User: The target is Protein C10 from Pycnococcus provasolii: MASAFPAAPGGLAPPPMPTLTKENALSALKEVNEVCNANAQKLETAKAMSMGADGKPDVMKVMMVGMPIALDLAKDILAKYGFPADQGGLLAFFAACKAHDTDDEIKELAKNMRDAFLPPEVAAMLTMMMGGMGGAPTMP

The starting design is an 82-residue minibinder: SKNYSKEEKKKARKLIKKNEKAANRFLRILRSEGLSEGQKQEHIDLVKIALMLIKLIKKGLPNTEDIDKEIKKIEKELKKFE

Structure prediction before any mutation:
């Protein structure tokens, strides 16, 4: 069994990002949606501050202003469900929920969360890049 | 565009560093054994998202040569799993 131990230097890889059962995805999304609803004006203000003069999102501002606010609101829920409480963990949480898009309630709650945290154009772009249904998204 | 303040540019560089760290963490995970096909695809997608965010944030910054080099390193590593 352990025939080549000299080939195991360099330490262990970090654990993979968590997956969610359907039940945990639904529970987590209900918690996040409650937080989004309780902070709706703060989130709408953050999205407005992220808009450029042309009425389209300024992506640099979305990431500098909107994402930190979204992360601050979601971090305790991320930690509760085993995700790192940072931007990478939030994105992994989005992906873990998107894996359950065949459930209509999960799909809708996940969409509401993304739309609460991000301008619609940015939310759509991130959603398109996630391959939770077993396929890799491609950019046009 | 885009006369971002000195403070905004500094914050943007910190956000780029956070995304670089996230991408590299996902790449380390991809090098491990025992991932399901779904887990592999998820982490590939997460690397791609981190890269896109770095590229989008970078557009508002001057003097991005070091960021460009890091993007290329991450893209090279990602191709090993695609």
């Amino acid at each position: 069994m352990a025939s080549a131990f000299p080939a195991a230097p360099g330490g262990l890889a970090p654990p993979p990002m968590p997956t969610l059962t359907k039940e945990n995805a639904l529970s987590a999304l209900k918690e996040v949606n409650e937080v989004c609803n309780a902070n709706a004006q703060k989130l709408e203000t953050a999205k407005a501050m992220s808009m450029g003069a042309d009425g389209k999102p300024d992506v640099m501002k979305v990431m500098m202003v909107g994402m930190p606010i979204a992360l601050d609101l979601a971090k305790d829920i991320l930690a509760k469900y085993g995700f790192p409480a940072d931007q990478g963990g939030l994105l992994a949480f989005f992906a873990a929920c998107k894996a359950h898009d065949t459930d209509d309630e999960i799909k809708e709650l996940a969409k509401n969360m993304r739309d609460a945290f991000l301008p619609p154009e940015v939310a759509a772009m991130l959603t398109m890049m996630m391959g939770g249904m077993g396929g890799a998204p491609t950019m046009p | 565009s885009k006369n971002y303040s000195k403070e905004e540019k500094k914050k943007a560089r910190k956000l780029i560093k956070k995304n670089e760290k996230a991408a590299n963490r996902f790449l380390r995970i991809l090098r491990s054994e025992g991932l399901s096909e779904g887990q592999k695809q998820e982490h590939i997608d997460l690397v791609k998202i981190a890269l896109m965010l770095i590229k989008l944030i970078k557009k508002g910054l001057p003097n991005t040569e070091d960021i460009d080099k890091e993007i290329k390193k991450i893209e090279k590593e990602l191709k090993k799993f695609e």

How does it sit?

Reply: Its first two helices lie against a surface rich in methionine and proline. Helix 1 reaches target P14 to M17 and the patch around M60, M63 and M64, while helix 2 also meets L91 and the stretch from M125 to G131. All structures and binding effects here are computed, not measured.

User: What does the first step, K11->M + K18->D + E42->L, do?

Reply: In helix 1, K11 rests on target M64 and K18 has no stable partner; E42 in helix 2 meets target A95. The step is predicted to improve binding and becomes the incumbent. M11 keeps the M64 contact, D18 stays free, and L42 nestles among target M17, T19, A95 and A96. Leucine plausibly suits this largely nonpolar patch, though no mutation is isolated.

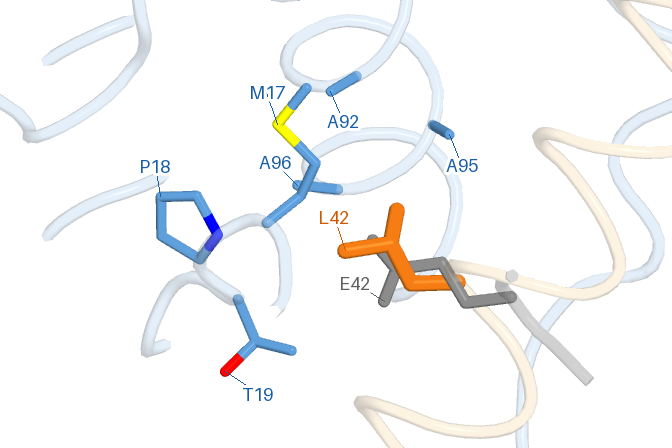
E42->L near target M17, T19, A95 and A96, with the old side chain gray, the new one orange and target residues blue. Dashes in these pictures mark polar contacts in a single prediction; the text counts only contacts that most of the models share.

User: And M11->R + D45->L?

Reply: M11 touches target M64, while D45 in helix 2 meets target M130 and hydrogen-bonds to the G131 backbone. This variant comes out far behind in the prediction. R11 adds a bond to the M64 backbone, but L45 keeps only M130. Losing aspartate's hydrogen bond may contribute.

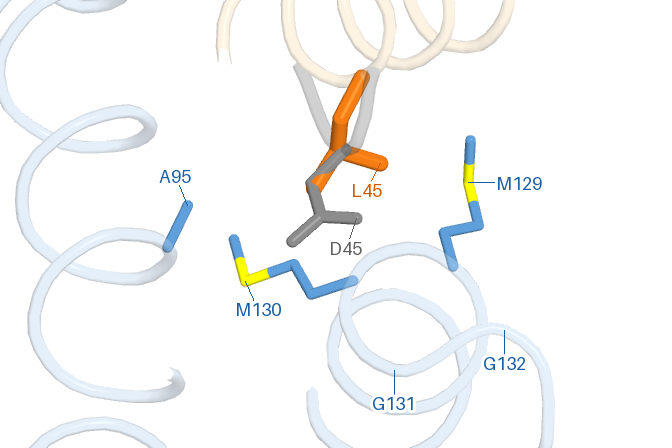
D45->L beside target M130 and G131.

User: What about G38->N + Q39->S + H43->L in helix 2?

Reply: G38 grazes target T19 and Q39 rests on it; H43 lies against target P16 and M17, bonding to the latter's backbone. The result is a much poorer predicted binder. N38 and S39 make little contact, and L43 retains only M17 packing. Leucine cannot replace histidine's hydrogen bond, a likely cost.

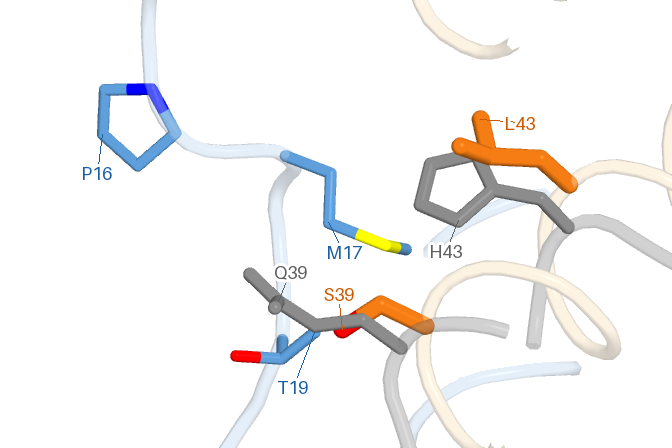
H43->L + Q39->S near target P16, M17 and T19.

User: How does Q41->E + M52->F fare?

Reply: In helix 2, Q41 touches target G132, and M52 meets target M125, L126 and M129. Predicted binding is about unchanged, so the incumbent stays. E41 loses its contact, while F52 keeps M125 and M129, suggesting that this patch accepts another large hydrophobic group.

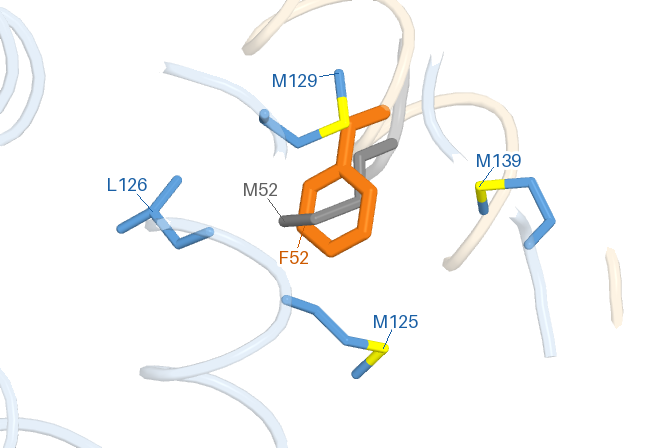
M52->F beside target M125, L126 and M129.

User: What happens with I29->A + Q39->D?

Reply: I29 in helix 1 sits against target P14 and P16, and Q39 against target T19. The pair is predicted to impair binding greatly. A29 only brushes P14, and D39 only brushes T19. Alanine is probably too short to cover the proline rings.

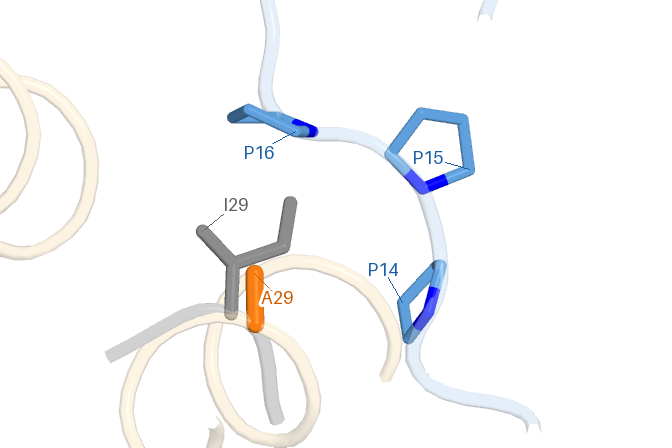
I29->A beside target P14, P15 and P16.

User: And Y4->D + I29->K?

Reply: Y4, in the opening loop, hydrogen-bonds to target D58 and leans on M60; I29 covers the prolines. By the model, this variant is far less likely to bind. Its placement is too uncertain to assign contacts. Chemically, aspartate could repel target D58, and lysine may suit the prolines poorly.

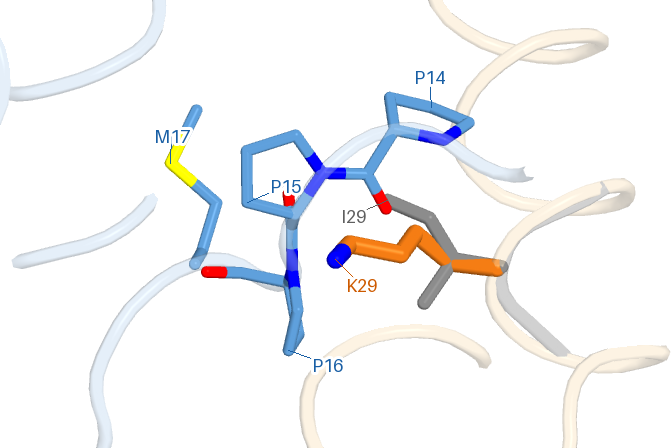
I29->K, laid onto the incumbent's pose, near target P14 to M17.

User: What does A12->M + H43->V do?

Reply: A12 in helix 1 skims target M60, while H43 holds target P16 and M17. The prediction puts this far behind. The binder shifts, and M12 reaches target M60 and M64, but V43 loses P16 and the backbone bond. Binder Y4 also leaves target D58; these losses may outweigh the added packing.

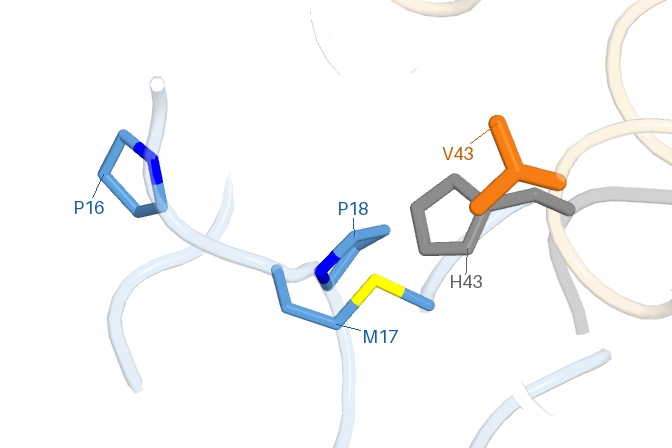
H43->V beside target P16, M17 and P18.

User: What about Y4->F + D45->Q?

Reply: Y4 bonds to target D58 and rests on M60, while D45 touches target M130 and bonds to the G131 backbone. This variant is a far poorer predicted binder. F4 keeps only M60, and Q45 only M130. Both hydrogen bonds are gone, and either loss could contribute.

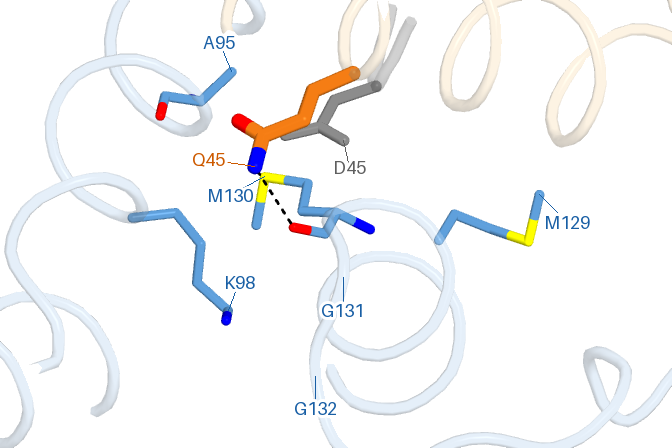
D45->Q beside target M130 and G131.

User: How about L15->W + H43->F?

Reply: L15 in helix 1 lies on target M63 and M64, and H43 bonds to target M17. Predicted binding is much impaired. W15 keeps both methionines and bonds to target Q87, but F43 lacks the backbone bond, and binder I29 leaves the prolines. A ring alone seems unable to replace histidine.

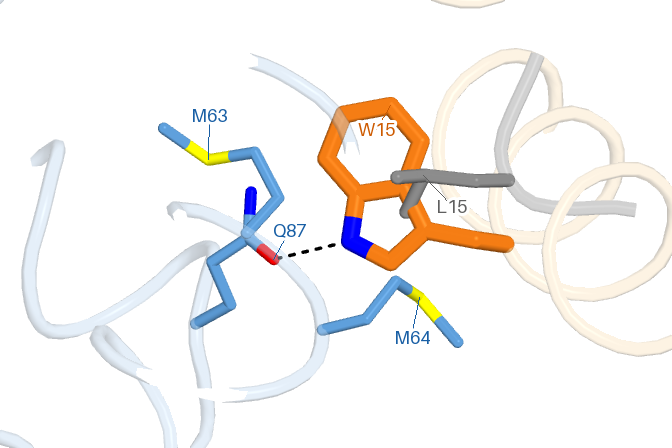
L15->W near target M63, M64 and Q87.

User: And R28->Y + I49->D?

Reply: R28 in helix 1 touches target P14; I49 in helix 2 meets target L91, L126 and M130. This is a better predicted binder and becomes the incumbent. In a shifted pose, Y28 covers target A13 and P14, while D49 keeps M130 and bonds to the target G131 backbone. Ring packing against proline and the new hydrogen bond could each help, but their effects cannot be separated.

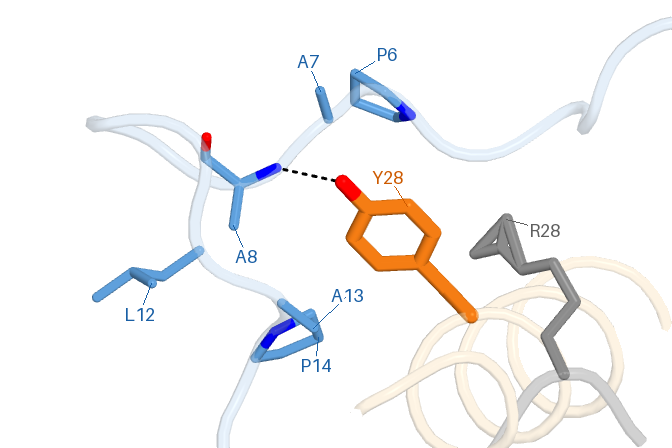
R28->Y beside target A13 and P14.

User: What follows from I29->V + R31->H + D49->S?

Reply: I29 spans target P14 to P16, nearby R31 grazes target S3, and D49 bonds to target G131. The variant is much less likely to bind, by the model. The pose moves and H31 finds target F5, but V29 keeps only P16 and S49 loses the bond. Both shorter side chains may lack the necessary reach.

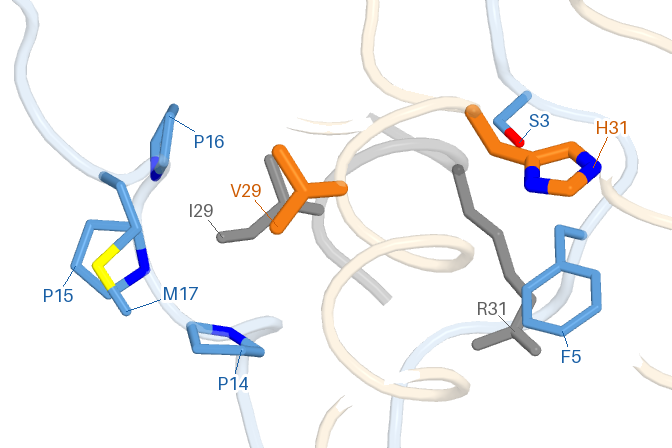
I29->V + R31->H near target S3, F5 and P14 to P16.

User: What about K2->R + L15->M?

Reply: K2 in the opening loop forms a salt bridge with target D58, and L15 now touches target M63 and M67. The prediction is roughly level, leaving the incumbent in place. R2 has no lasting partner, while M15 meets target M67, P68 and Q87. The bridge may be dispensable, or the new packing may offset its loss.

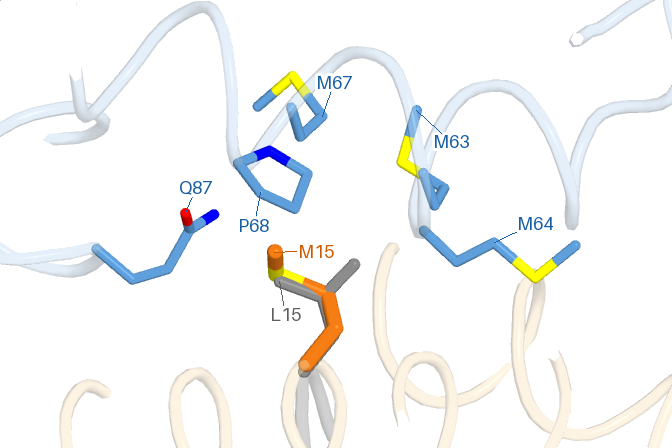
L15->M among target M63, M67, P68 and Q87.

User: How does D18->S + R25->K + Y28->M in helix 1 fare?

Reply: D18 now touches target Q87, R25 meets target F5 and P84 and pairs with D86, and Y28 covers target A13 and P14. This comes out far behind in the prediction. As the binder shifts, M28 keeps both partners, S18 loses contact, and K25 moves to P14. Losing arginine's packing and salt bridge is one plausible cause.

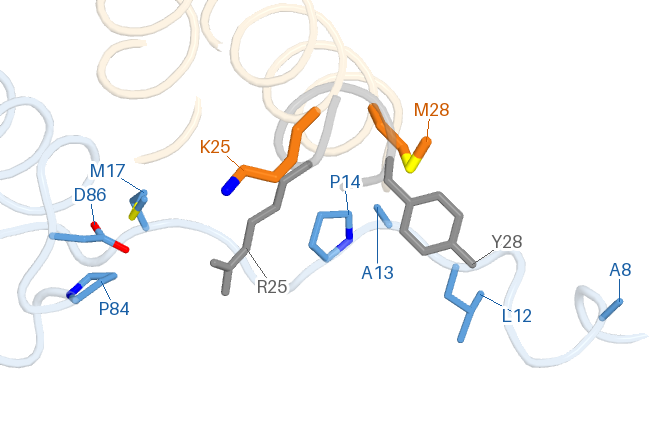
Y28->M + R25->K near target A13, P14, P84 and D86.

User: And Y4->L + D18->K?

Reply: Y4 bonds to target D58 and lies against M60, K61 and M64; D18 meets target Q87. These mutations are predicted to impair binding sharply. The pose changes, L4 merely brushes M60, and K18 has no stable contact. Tyrosine's ring and hydroxyl probably help secure this end.

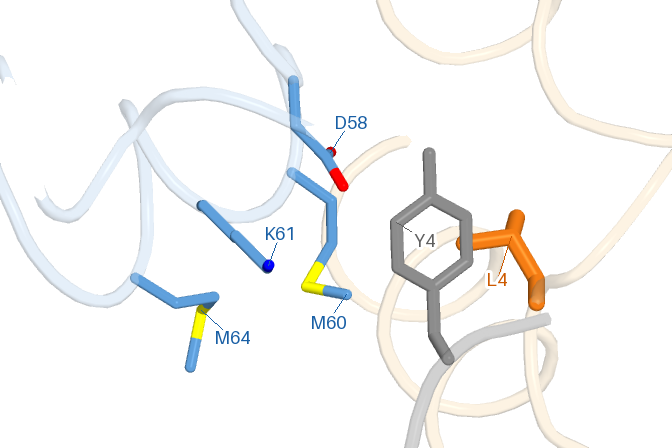
Y4->L near target D58, M60, K61 and M64.

User: What does L42->Y + A50->L + K73->D do?

Reply: In helix 2, L42 now only skims target M17 and A95, and A50 skims target L91; K73 in helix 3 has no steady partner. The result is a poorer predicted binder. Yet Y42 bonds to the target backbone at P18 and A92, and L50 settles on L91. Those gains do not explain the outcome, though binder D18 and N19 losing target Q87 might matter.

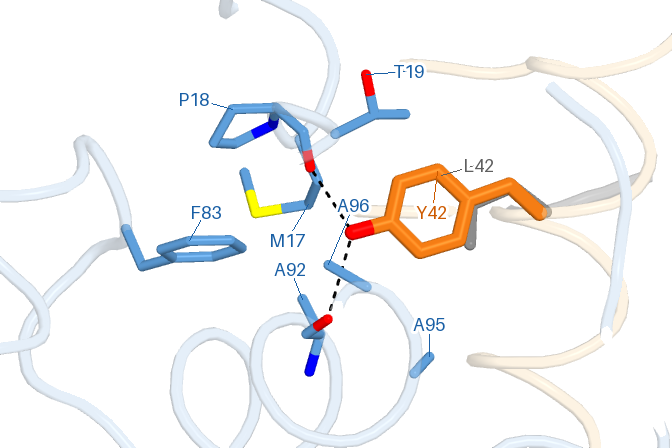
L42->Y among target M17, P18, T19, A92 and A95.

User: How about L15->K + N19->Q + L53->F?

Reply: L15 rests on target M63 and M67, N19 in helix 1 bonds to target Q87, and L53 in helix 2 lightly contacts residues including target M63 and L91. By the model, binding is far less likely. The binder shifts: K15 meets target M60 and M64, Q19 loses the bond, and F53 presses on target V59, M63 and L91. Charge among methionines, or added bulk, may disturb the fit.

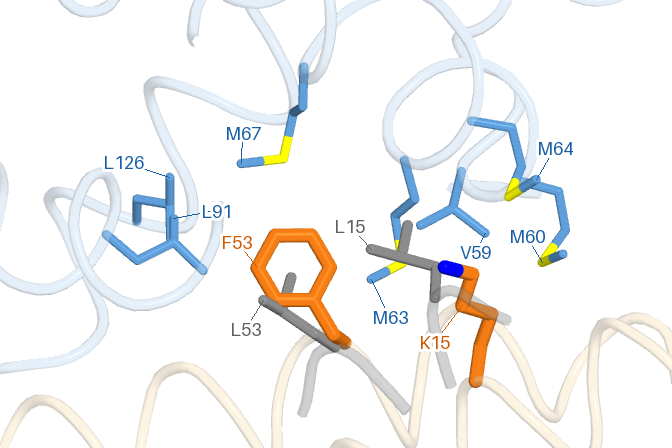
L53->F + L15->K near target V59, M60, M63, M64 and L91.

User: Which design is best overall?

Reply: The incumbent carrying K11->M + K18->D + R28->Y + E42->L + I49->D is a far better predicted binder than the start, with a confidently modelled interface: SKNYSKEEKKMARKLIKDNEKAANRFLYILRSEGLSEGQKQLHIDLVKDALMLIKLIKKGLPNTEDIDKEIKKIEKELKKFE

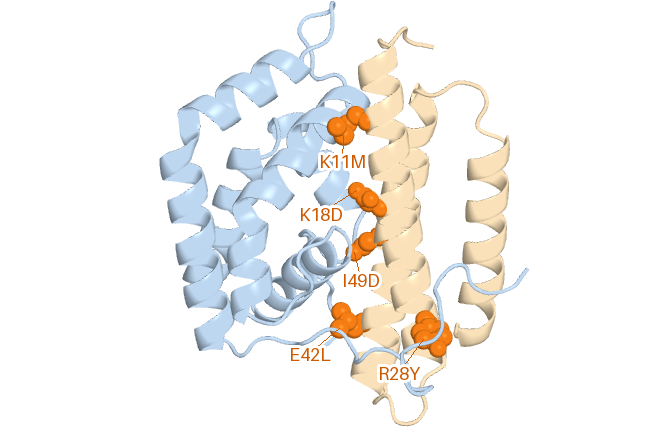
The final complex, with the target pale blue, the binder pale orange and mutated side chains as orange spheres.

User: What does this target want from a binder?

Reply: The predictions favor hydrophobic packing held by well-placed polar contacts, although combined mutations make each position's role an inference. Along target A13 to M17, they favor aromatic Y28, full-sized I29 and hydrogen-bonding H43. Around target D58 to M67, they favor tyrosine at binder position 4 and a nonpolar side chain at 15. Binder N19, R25 and D49 supply polar partners for target Q87, D86 and the G131 backbone, while position 52 appears to accept methionine or phenylalanine.

They argue against shrinking or charging position 29, replacing Y4 or H43, and gaining packing at the expense of existing hydrogen bonds.